# Mutating a minibinder against a Salinisphaera DUF3077 protein

The target is a DUF3077 domain-containing protein from Salinisphaera.

Target sequence: MNPLRKYKIELTDLEIERLHNAANVLHGVAALKHDLANEDECPAWWSDFHEGALIAALQCAADVLSPLVEKIEDQQADPNLNRGKS

Starting binder: MEKEKEKEKKKELELDDEEVAEIVKETHKISKRALREAKRKGNADELLDIALEKLNKVIKLLLEKVEEAQ

Predicted structure:
């Protein structure tokens, strides 16, 4: 049972596009990690630089969420903001 | 009367407290500082697995809501 409040969050088409892009990034990172895990050893060119790039890609995907989380946190902090737009 | 080619597509997502709590909690666990500290400690592979799992959870939830909103 979910007797609790409802939050109404409005996303623009740009924000939705960025969510899809972030999902694509996550899919690519997961596929690459899967391919690397199936090797007896990493390719000779694989280095800390490449590991850092994957982490940076995940940080970019997480940054897509930051403005959305901010919208949610604004509504959590102020019950009157739940009215939304007229 | 503006041009029809302007992007006015917006979707209103409806989230309950449980969904909001999951989004906020999982997103905070993937802070830039936490990611950098795990990398410095040499836990890059574990970091990637954890971040992938949590980001997937949140982003899939949001995209499901986008589909529901039309």
């Amino acid at each position: 049972m979910n007797p609790l409040r409802k939050y109404k969050i409005e996303l623009t088409d740009l924000e939705i596009e960025r969510l899809h892009n972030a999902a694509n990034v996550l899919h690519g990172v997961a596929a690459l990690k899967h391919d690397l895990a199936n090797e007896d050893e990493c390719p000779a060119w694989w280095s800390d630089f490449h590991e850092g790039a994957l982490i940076a890609a995940l940080q970019c995907a997480a940054d897509v969420l930051s403005p959305l989380v901010e919208k949610i946190e604004d509504q959590q902090a102020d019950p009157n903001l739940n009215r939304g737009k007229s | 009367m503006e041009k029809e080619k302007e992007k006015e597509k917006k979707k209103e997502l409806e989230l309950d407290d449980e969904e909001v709590a999951e989004i906020v909690k999982e997103t905070h666990k993937i802070s830039k500082r936490a990611l950098r500290e795990a990398k410095r400690k040499g836990n890059a592979d574990e970091l990637l697995d954890i971040a992938l799992e949590k980001l997937n959870k949140v982003i899939k939830l949001l995209l499901e809501k986008v589909e529901e909103a039309q």

All structures and binding outcomes here come from computed predictions, with nothing measured.

## Step 1: D45S

The starting binder is our first reference. Its Asp45, in the second helix, forms a salt bridge with target Lys33. Changing it to serine is predicted to be neutral. Ser45 hydrogen-bonds to the same lysine, which may be compensation enough, especially as binder Asp49 also pairs with that charge. The reference keeps aspartate.

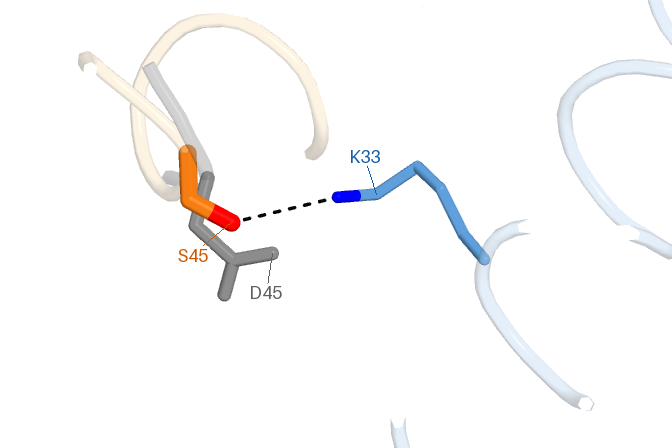
D45S beside target Lys33, with the old side chain in gray, the new one in orange and target residues in blue. Only one of the repeated predictions is pictured each time, with dashes for its possible hydrogen bonds; the description keeps to bonds found in a majority of the models.

## Step 2: D17N

Binder Asp17 sits in the loop between the strand and the first helix, touching target Arg5 and hydrogen-bonding to target Tyr7. With asparagine here, the modelled interface improves, and D17N becomes the reference.

Asn17 only grazes target Leu4, Arg5 and Tyr7. Nearby, however, binder Leu15 settles against target Tyr7 and Ile9, and binder Glu14 gains a salt bridge to target Lys6, while binder Val20 leaves target Tyr7 and Ile72. The uncharged side chain may let the end of the strand seat better.

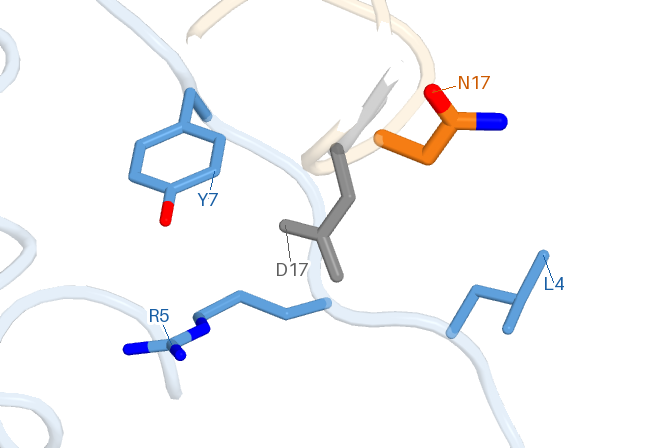
D17N with target Leu4, Arg5 and Tyr7.

## Step 3: L35N

Leu35, on the binder's first helix, rests against target Leu58 and Gln59. The asparagine variant is a poorer predicted binder and is dropped. Asn35 merely brushes Gln59, and some distant contacts with target Tyr7 and Gln76 disappear. A polar amide is probably a poor cover for the hydrophobic surface of target Leu58.

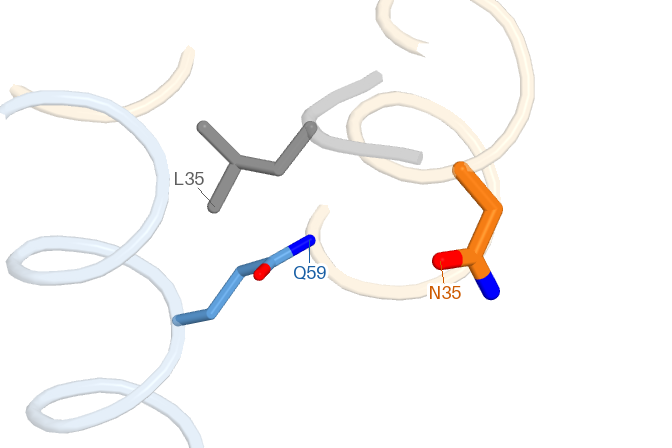
L35N near target Gln59, with the old binder overlaid on the new pose.

## Step 4: L52Y

From the second helix, binder Leu52 reaches target Leu26, Val29, Ala30, Lys33 and Leu58. Tyrosine makes no appreciable difference to the prediction, so leucine stays. Tyr52 retains only Leu26 and Ala30, and binder Asp45 ends up near the like-charged target Glu51. The ring's broad face may make up for the lost contacts.

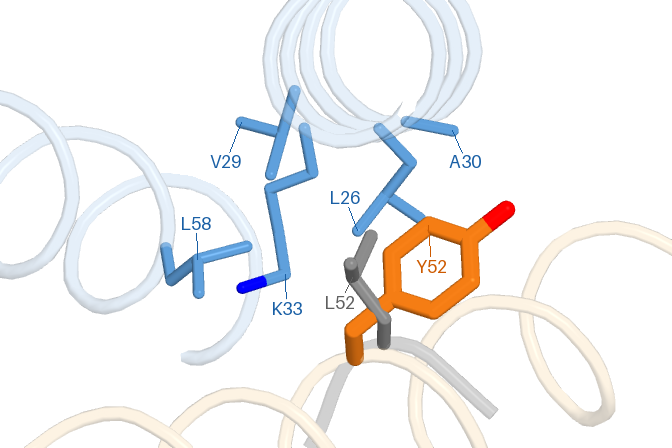
L52Y among target Leu26, Val29, Ala30, Lys33 and Leu58.

## Step 5: L15S

Leu15 ends the binder's strand. Its backbone hydrogen-bonds to target Tyr7, and it nestles against target Tyr7, Ile9 and Ile72. Serine is predicted to be strongly deleterious and is not kept.

Ser15 makes no lasting contact, the pose shifts, and binder Lys9 and Lys11 lose their backbone bonds to target Asp13 and Leu11. This suggests that the leucine is a hydrophobic anchor holding the whole strand in place.

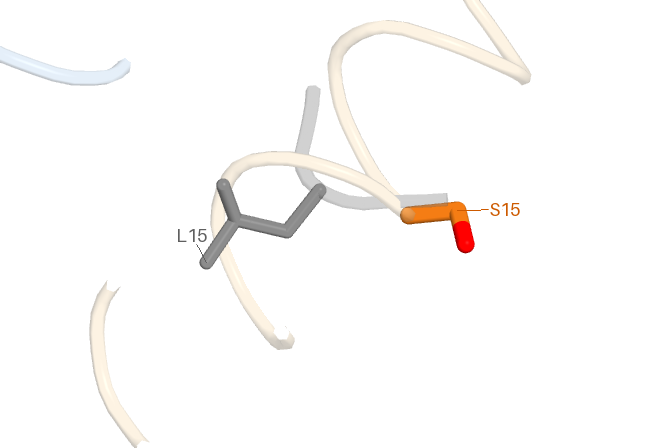
L15S, with the old binder overlaid on the new pose and no target residue close enough to draw.

## Step 6: A21L

Binder Ala21, early in the first helix, touches target Tyr7 and Ile72. The predicted effect of leucine is negligible, and the reference is unchanged. Leu21 extends to target Gln76 as well, but binder Leu15 loses its side-chain contact with Tyr7. The extra bulk may simply trade one contact for another.

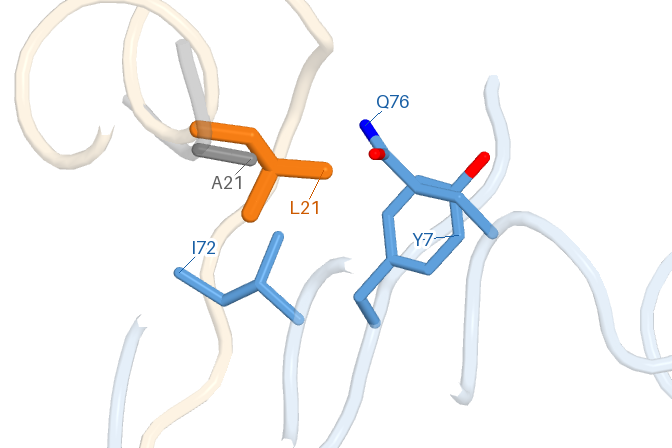
A21L with target Tyr7, Ile72 and Gln76.

## Step 7: L13F

In the middle of the binder's strand, Leu13 makes a backbone hydrogen bond with target Ile9 and leans on target Leu11. Phenylalanine gives an about equally good predicted binder and is not adopted. Phe13 keeps both interactions and adds side-chain contact with Ile9, while binder Ile59 loses touch with target Leu19. There seems to be room for a ring, but no net reward.

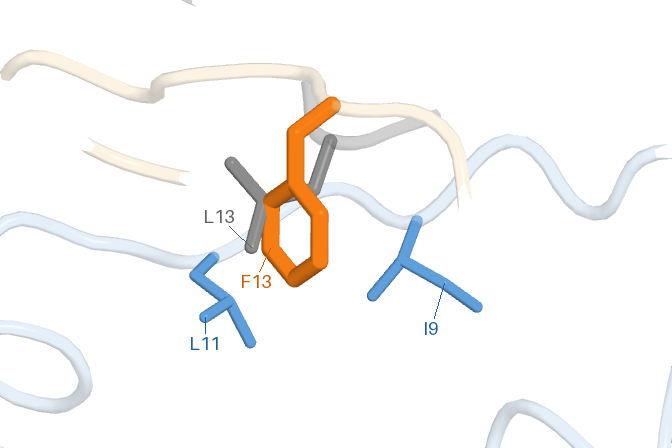
L13F against target Ile9 and Leu11.

## Step 8: E8T

Binder Glu8 lies in the loop ahead of the strand, next to target Thr12. Swapping in threonine leaves the modelled interface about as good as before. Thr8 has no persistent partner, so this peripheral contact probably contributes little. Glu8 remains.

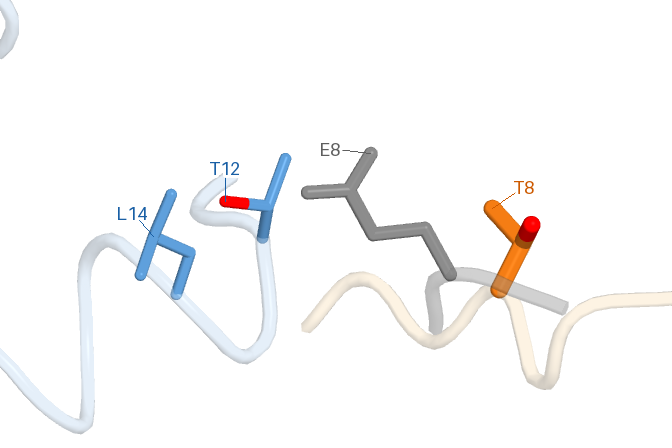
E8T near target Thr12 and Leu14.

## Step 9: L13I

This mutation returns to binder Leu13, with its backbone bond to target Ile9 and its contact with target Leu11. Isoleucine is predicted to be beneficial, making D17N+L13I the reference.

Ile13 preserves the bond and lies against both target side chains. Further along, binder Glu18 gains a backbone bond and contact with target Pro3, although binder Glu12 comes close to the like-charged target Glu10. Phenylalanine also reached Ile9, so that contact alone is an unlikely explanation. Isoleucine's beta-branching favors strand geometry and may steady the pairing.

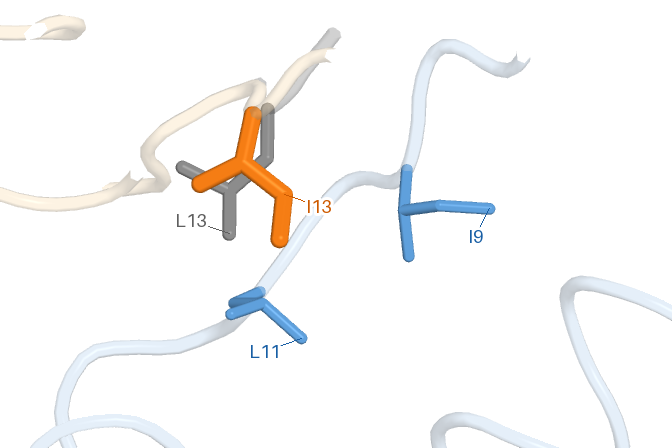
L13I against target Ile9 and Leu11.

## Step 10: K9G

Binder Lys9, just before the strand, is in only marginal contact with target Thr12 and Asp13. Removing its side chain has a neutral predicted effect, and the mutation is not carried forward. Gly9 forms a backbone hydrogen bond with Asp13, which may be offset by the greater flexibility of glycine.

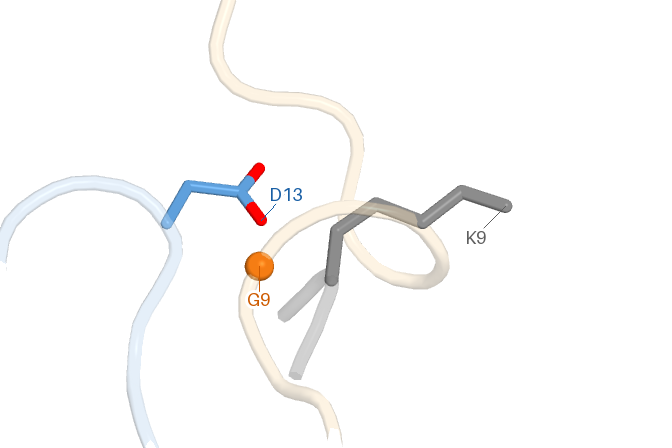
K9G beside target Asp13.

## Step 11: L55V

Leu55, on the binder's second helix, sits against target Leu26 and Ala62. With valine, the modelled interface deteriorates, so leucine is retained. Val55 still touches both and adds target Ala61, so the contacts do not explain the decline. Valine is shorter and less suited to helices, and either property could loosen the fit.

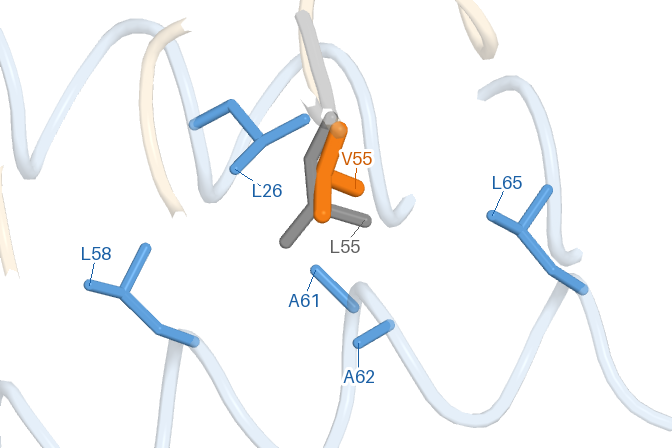
L55V among target Leu26, Leu58, Ala61, Ala62 and Leu65.

## Step 12: K11R

Binder Lys11 pairs its backbone with target Leu11 and touches target Ile16. Arginine is predicted to be neutral, and lysine stays. Arg11 reproduces both interactions, as one might expect when one long, positive side chain replaces another and the hydrogen bond belongs to the main chain.

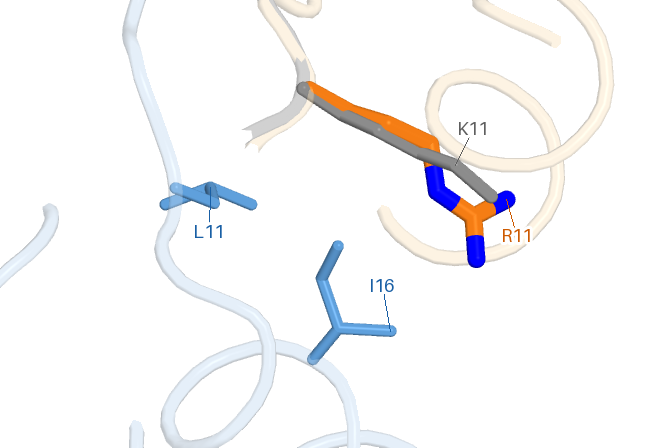
K11R with target Leu11 and Ile16.

## Step 13: L15F

Here phenylalanine replaces binder Leu15, which contacts target Tyr7, Ile9 and Ile72. The predicted effect is negative, though milder than for serine, and the reference stands.

Phe15 holds on to Ile72 and Tyr7, backbone bond included, but loses Ile9. Binder Glu18 also lets go of target Pro3. Taken with the serine result, this suggests the site needs a hydrophobe of the right shape, which a flat ring does not supply.

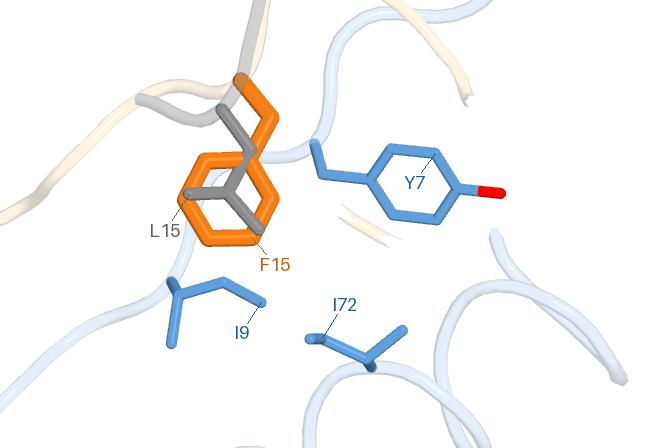
L15F with target Tyr7, Ile9 and Ile72.

## Step 14: N17D

Binder Asn17 lightly brushes target Pro3, Arg5 and Tyr7, and this step restores aspartate with Ile13 now present. The result is a much poorer predicted binder, so asparagine stays.

Asp17 regains its contact with Arg5 and its hydrogen bond to Tyr7. Meanwhile binder Leu15 loses side-chain contact with target Tyr7 and Ile9, and binder Glu18 loses its backbone bond to target Pro3. This largely mirrors step 2 and supports the idea that aspartate's own interactions come at the expense of more valuable ones next door.

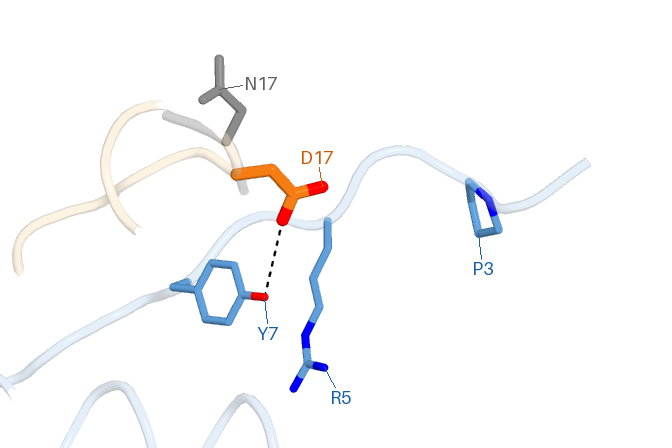
N17D with target Pro3, Arg5 and Tyr7.

## Step 15: L52Y

Tyrosine is now tried in the D17N+L13I reference, where binder Leu52 still touches target Leu26, Val29, Ala30, Lys33 and Leu58. Once again the predicted effect is neutral, and leucine is kept. Tyr52 contacts just Leu26 and Ala30, with binder Asp45 near target Glu51 as before. This patch apparently responds the same way with either leucine or isoleucine at binder position 13.

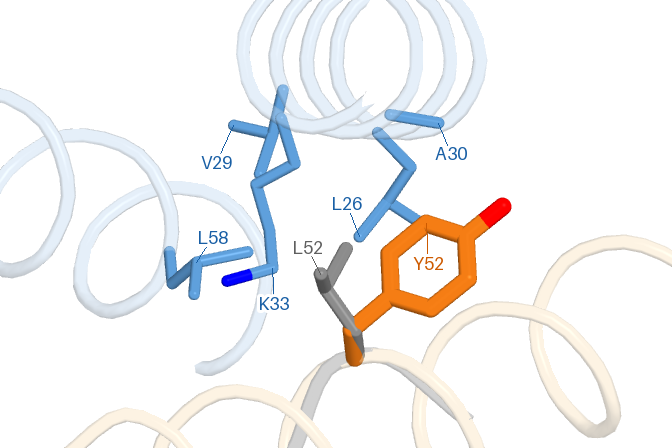
L52Y in the D17N+L13I binder, among target Leu26, Val29, Ala30, Lys33 and Leu58.

## Step 16: L63M

Late in the second helix, binder Leu63 lies against target Leu19 and His20. The modelled interface neither improves nor deteriorates with methionine, which is not adopted. Met63 meets the same residues, so a flexible hydrophobe of similar size seems to serve equally well.

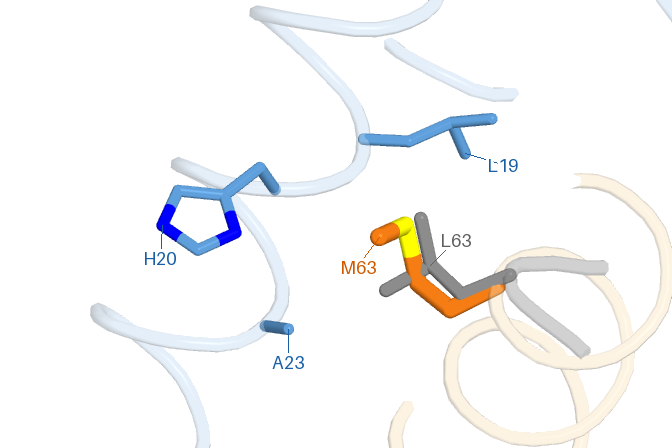
L63M near target Leu19, His20 and Ala23.

## Step 17: K39L

Lys39, toward the end of the binder's first helix, skims target Ile55 and Gln59. Leucine has a large negative predicted effect and is discarded.

Leu39 makes firmer contact with Ile55, while far away binder Glu18 loses its hold on target Pro3. The local contacts do not account for so large a drop. One possibility is that lysine's positive charge helps against this acidic target even without a defined salt bridge.

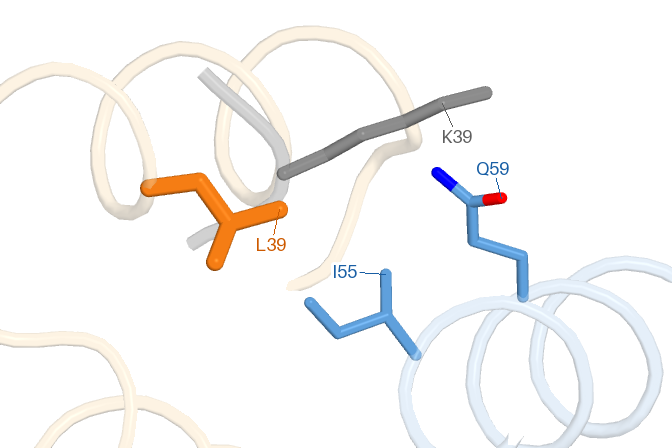
K39L beside target Ile55 and Gln59.

## Step 18: E22L

Binder Glu22, in the first helix, hydrogen-bonds to target Gln76. Putting leucine here is predicted to be highly deleterious, so glutamate remains.

Leu22 cannot make that bond and finds no stable partner. Binder Val20 and Ile23 now meet target Ile72, while binder Leu15 loses side-chain contact with target Tyr7 and Ile9, and binder Glu18 loses its backbone bond to target Pro3. Glu22 may help set which face of the helix is turned toward the target.

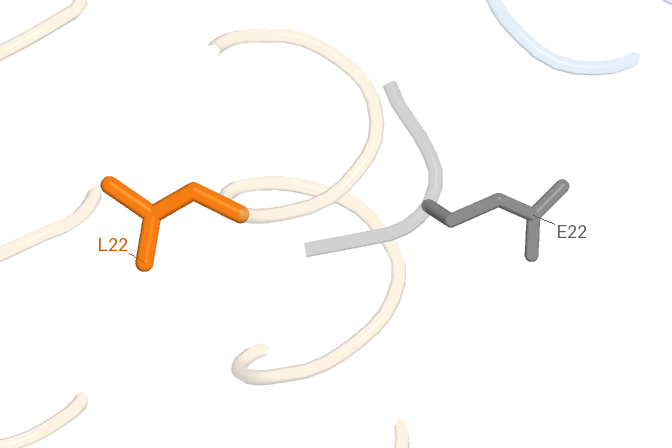
E22L, with the old binder overlaid on the new pose and no target residue near enough to show.

## Step 19: E18P

At the start of the first helix, binder Glu18 makes backbone hydrogen bonds with target Pro3 and Arg5, further hydrogen bonds with target Tyr7 and Gln76, and close contact with Pro3 and Tyr7. The proline variant is a poorer predicted binder and is not kept.

Pro18 only rests against target Asn2 and Pro3. Proline often suits the start of a helix, but it has neither a backbone NH nor a polar side chain, and the lost hydrogen bonds probably explain the cost.

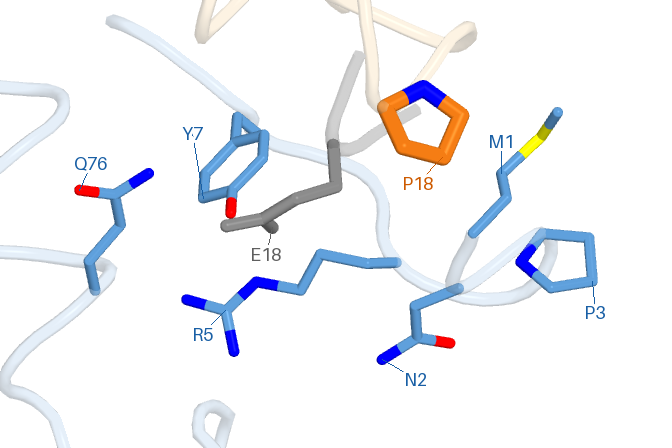
E18P with target Met1, Asn2, Pro3, Arg5, Tyr7 and Gln76.

## The resulting design

The best design is D17N+L13I. It is a far better predicted binder than the starting sequence, and its interface is modelled with confidence.

Final binder: MEKEKEKEKKKEIELDNEEVAEIVKETHKISKRALREAKRKGNADELLDIALEKLNKVIKLLLEKVEEAQ

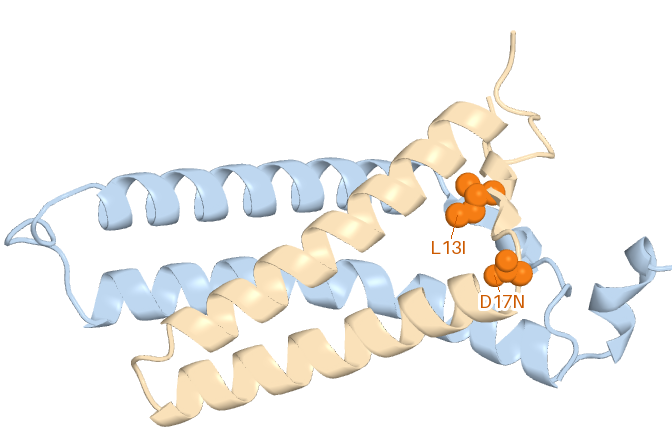
The final complex, with the target in pale blue, the binder in pale orange and the mutated side chains as orange spheres.

## What this target wants from a binder

The predictions favor a binder strand that pairs with target Tyr7, Ile9 and Leu11 through binder positions 15, 13 and 11. Position 15 does best with leucine, with both serine and phenylalanine falling short. Position 13 prefers isoleucine to leucine or phenylalanine, and position 11 accepts lysine or arginine.

Just past the strand, they favor asparagine over aspartate at binder position 17, despite its weaker direct contacts. Binder Glu18 and Glu22 supply hydrogen bonds to the target's N-terminal segment and Gln76. Avoid proline at 18 and leucine at 22, which both give up those bonds.

Along the helices, the models favor leucine at binder positions 35 and 55, covering target Leu58 and Leu26 respectively, over asparagine at 35 or valine at 55. Binder Leu52 and Leu63 extend this hydrophobic face but tolerate tyrosine and methionine respectively. Binder Leu48, Ile59 and Leu62 also line it, and binder Lys32 and Asp49 form salt bridges with target Asp63 and Lys33, though none of these was mutated.

The substitutions tried at binder positions 8, 9, 21 and 45 make little predicted difference. Light contact does not always mean a position is free to change, however: the predictions strongly favor keeping binder Lys39 over a leucine that touches the target more closely.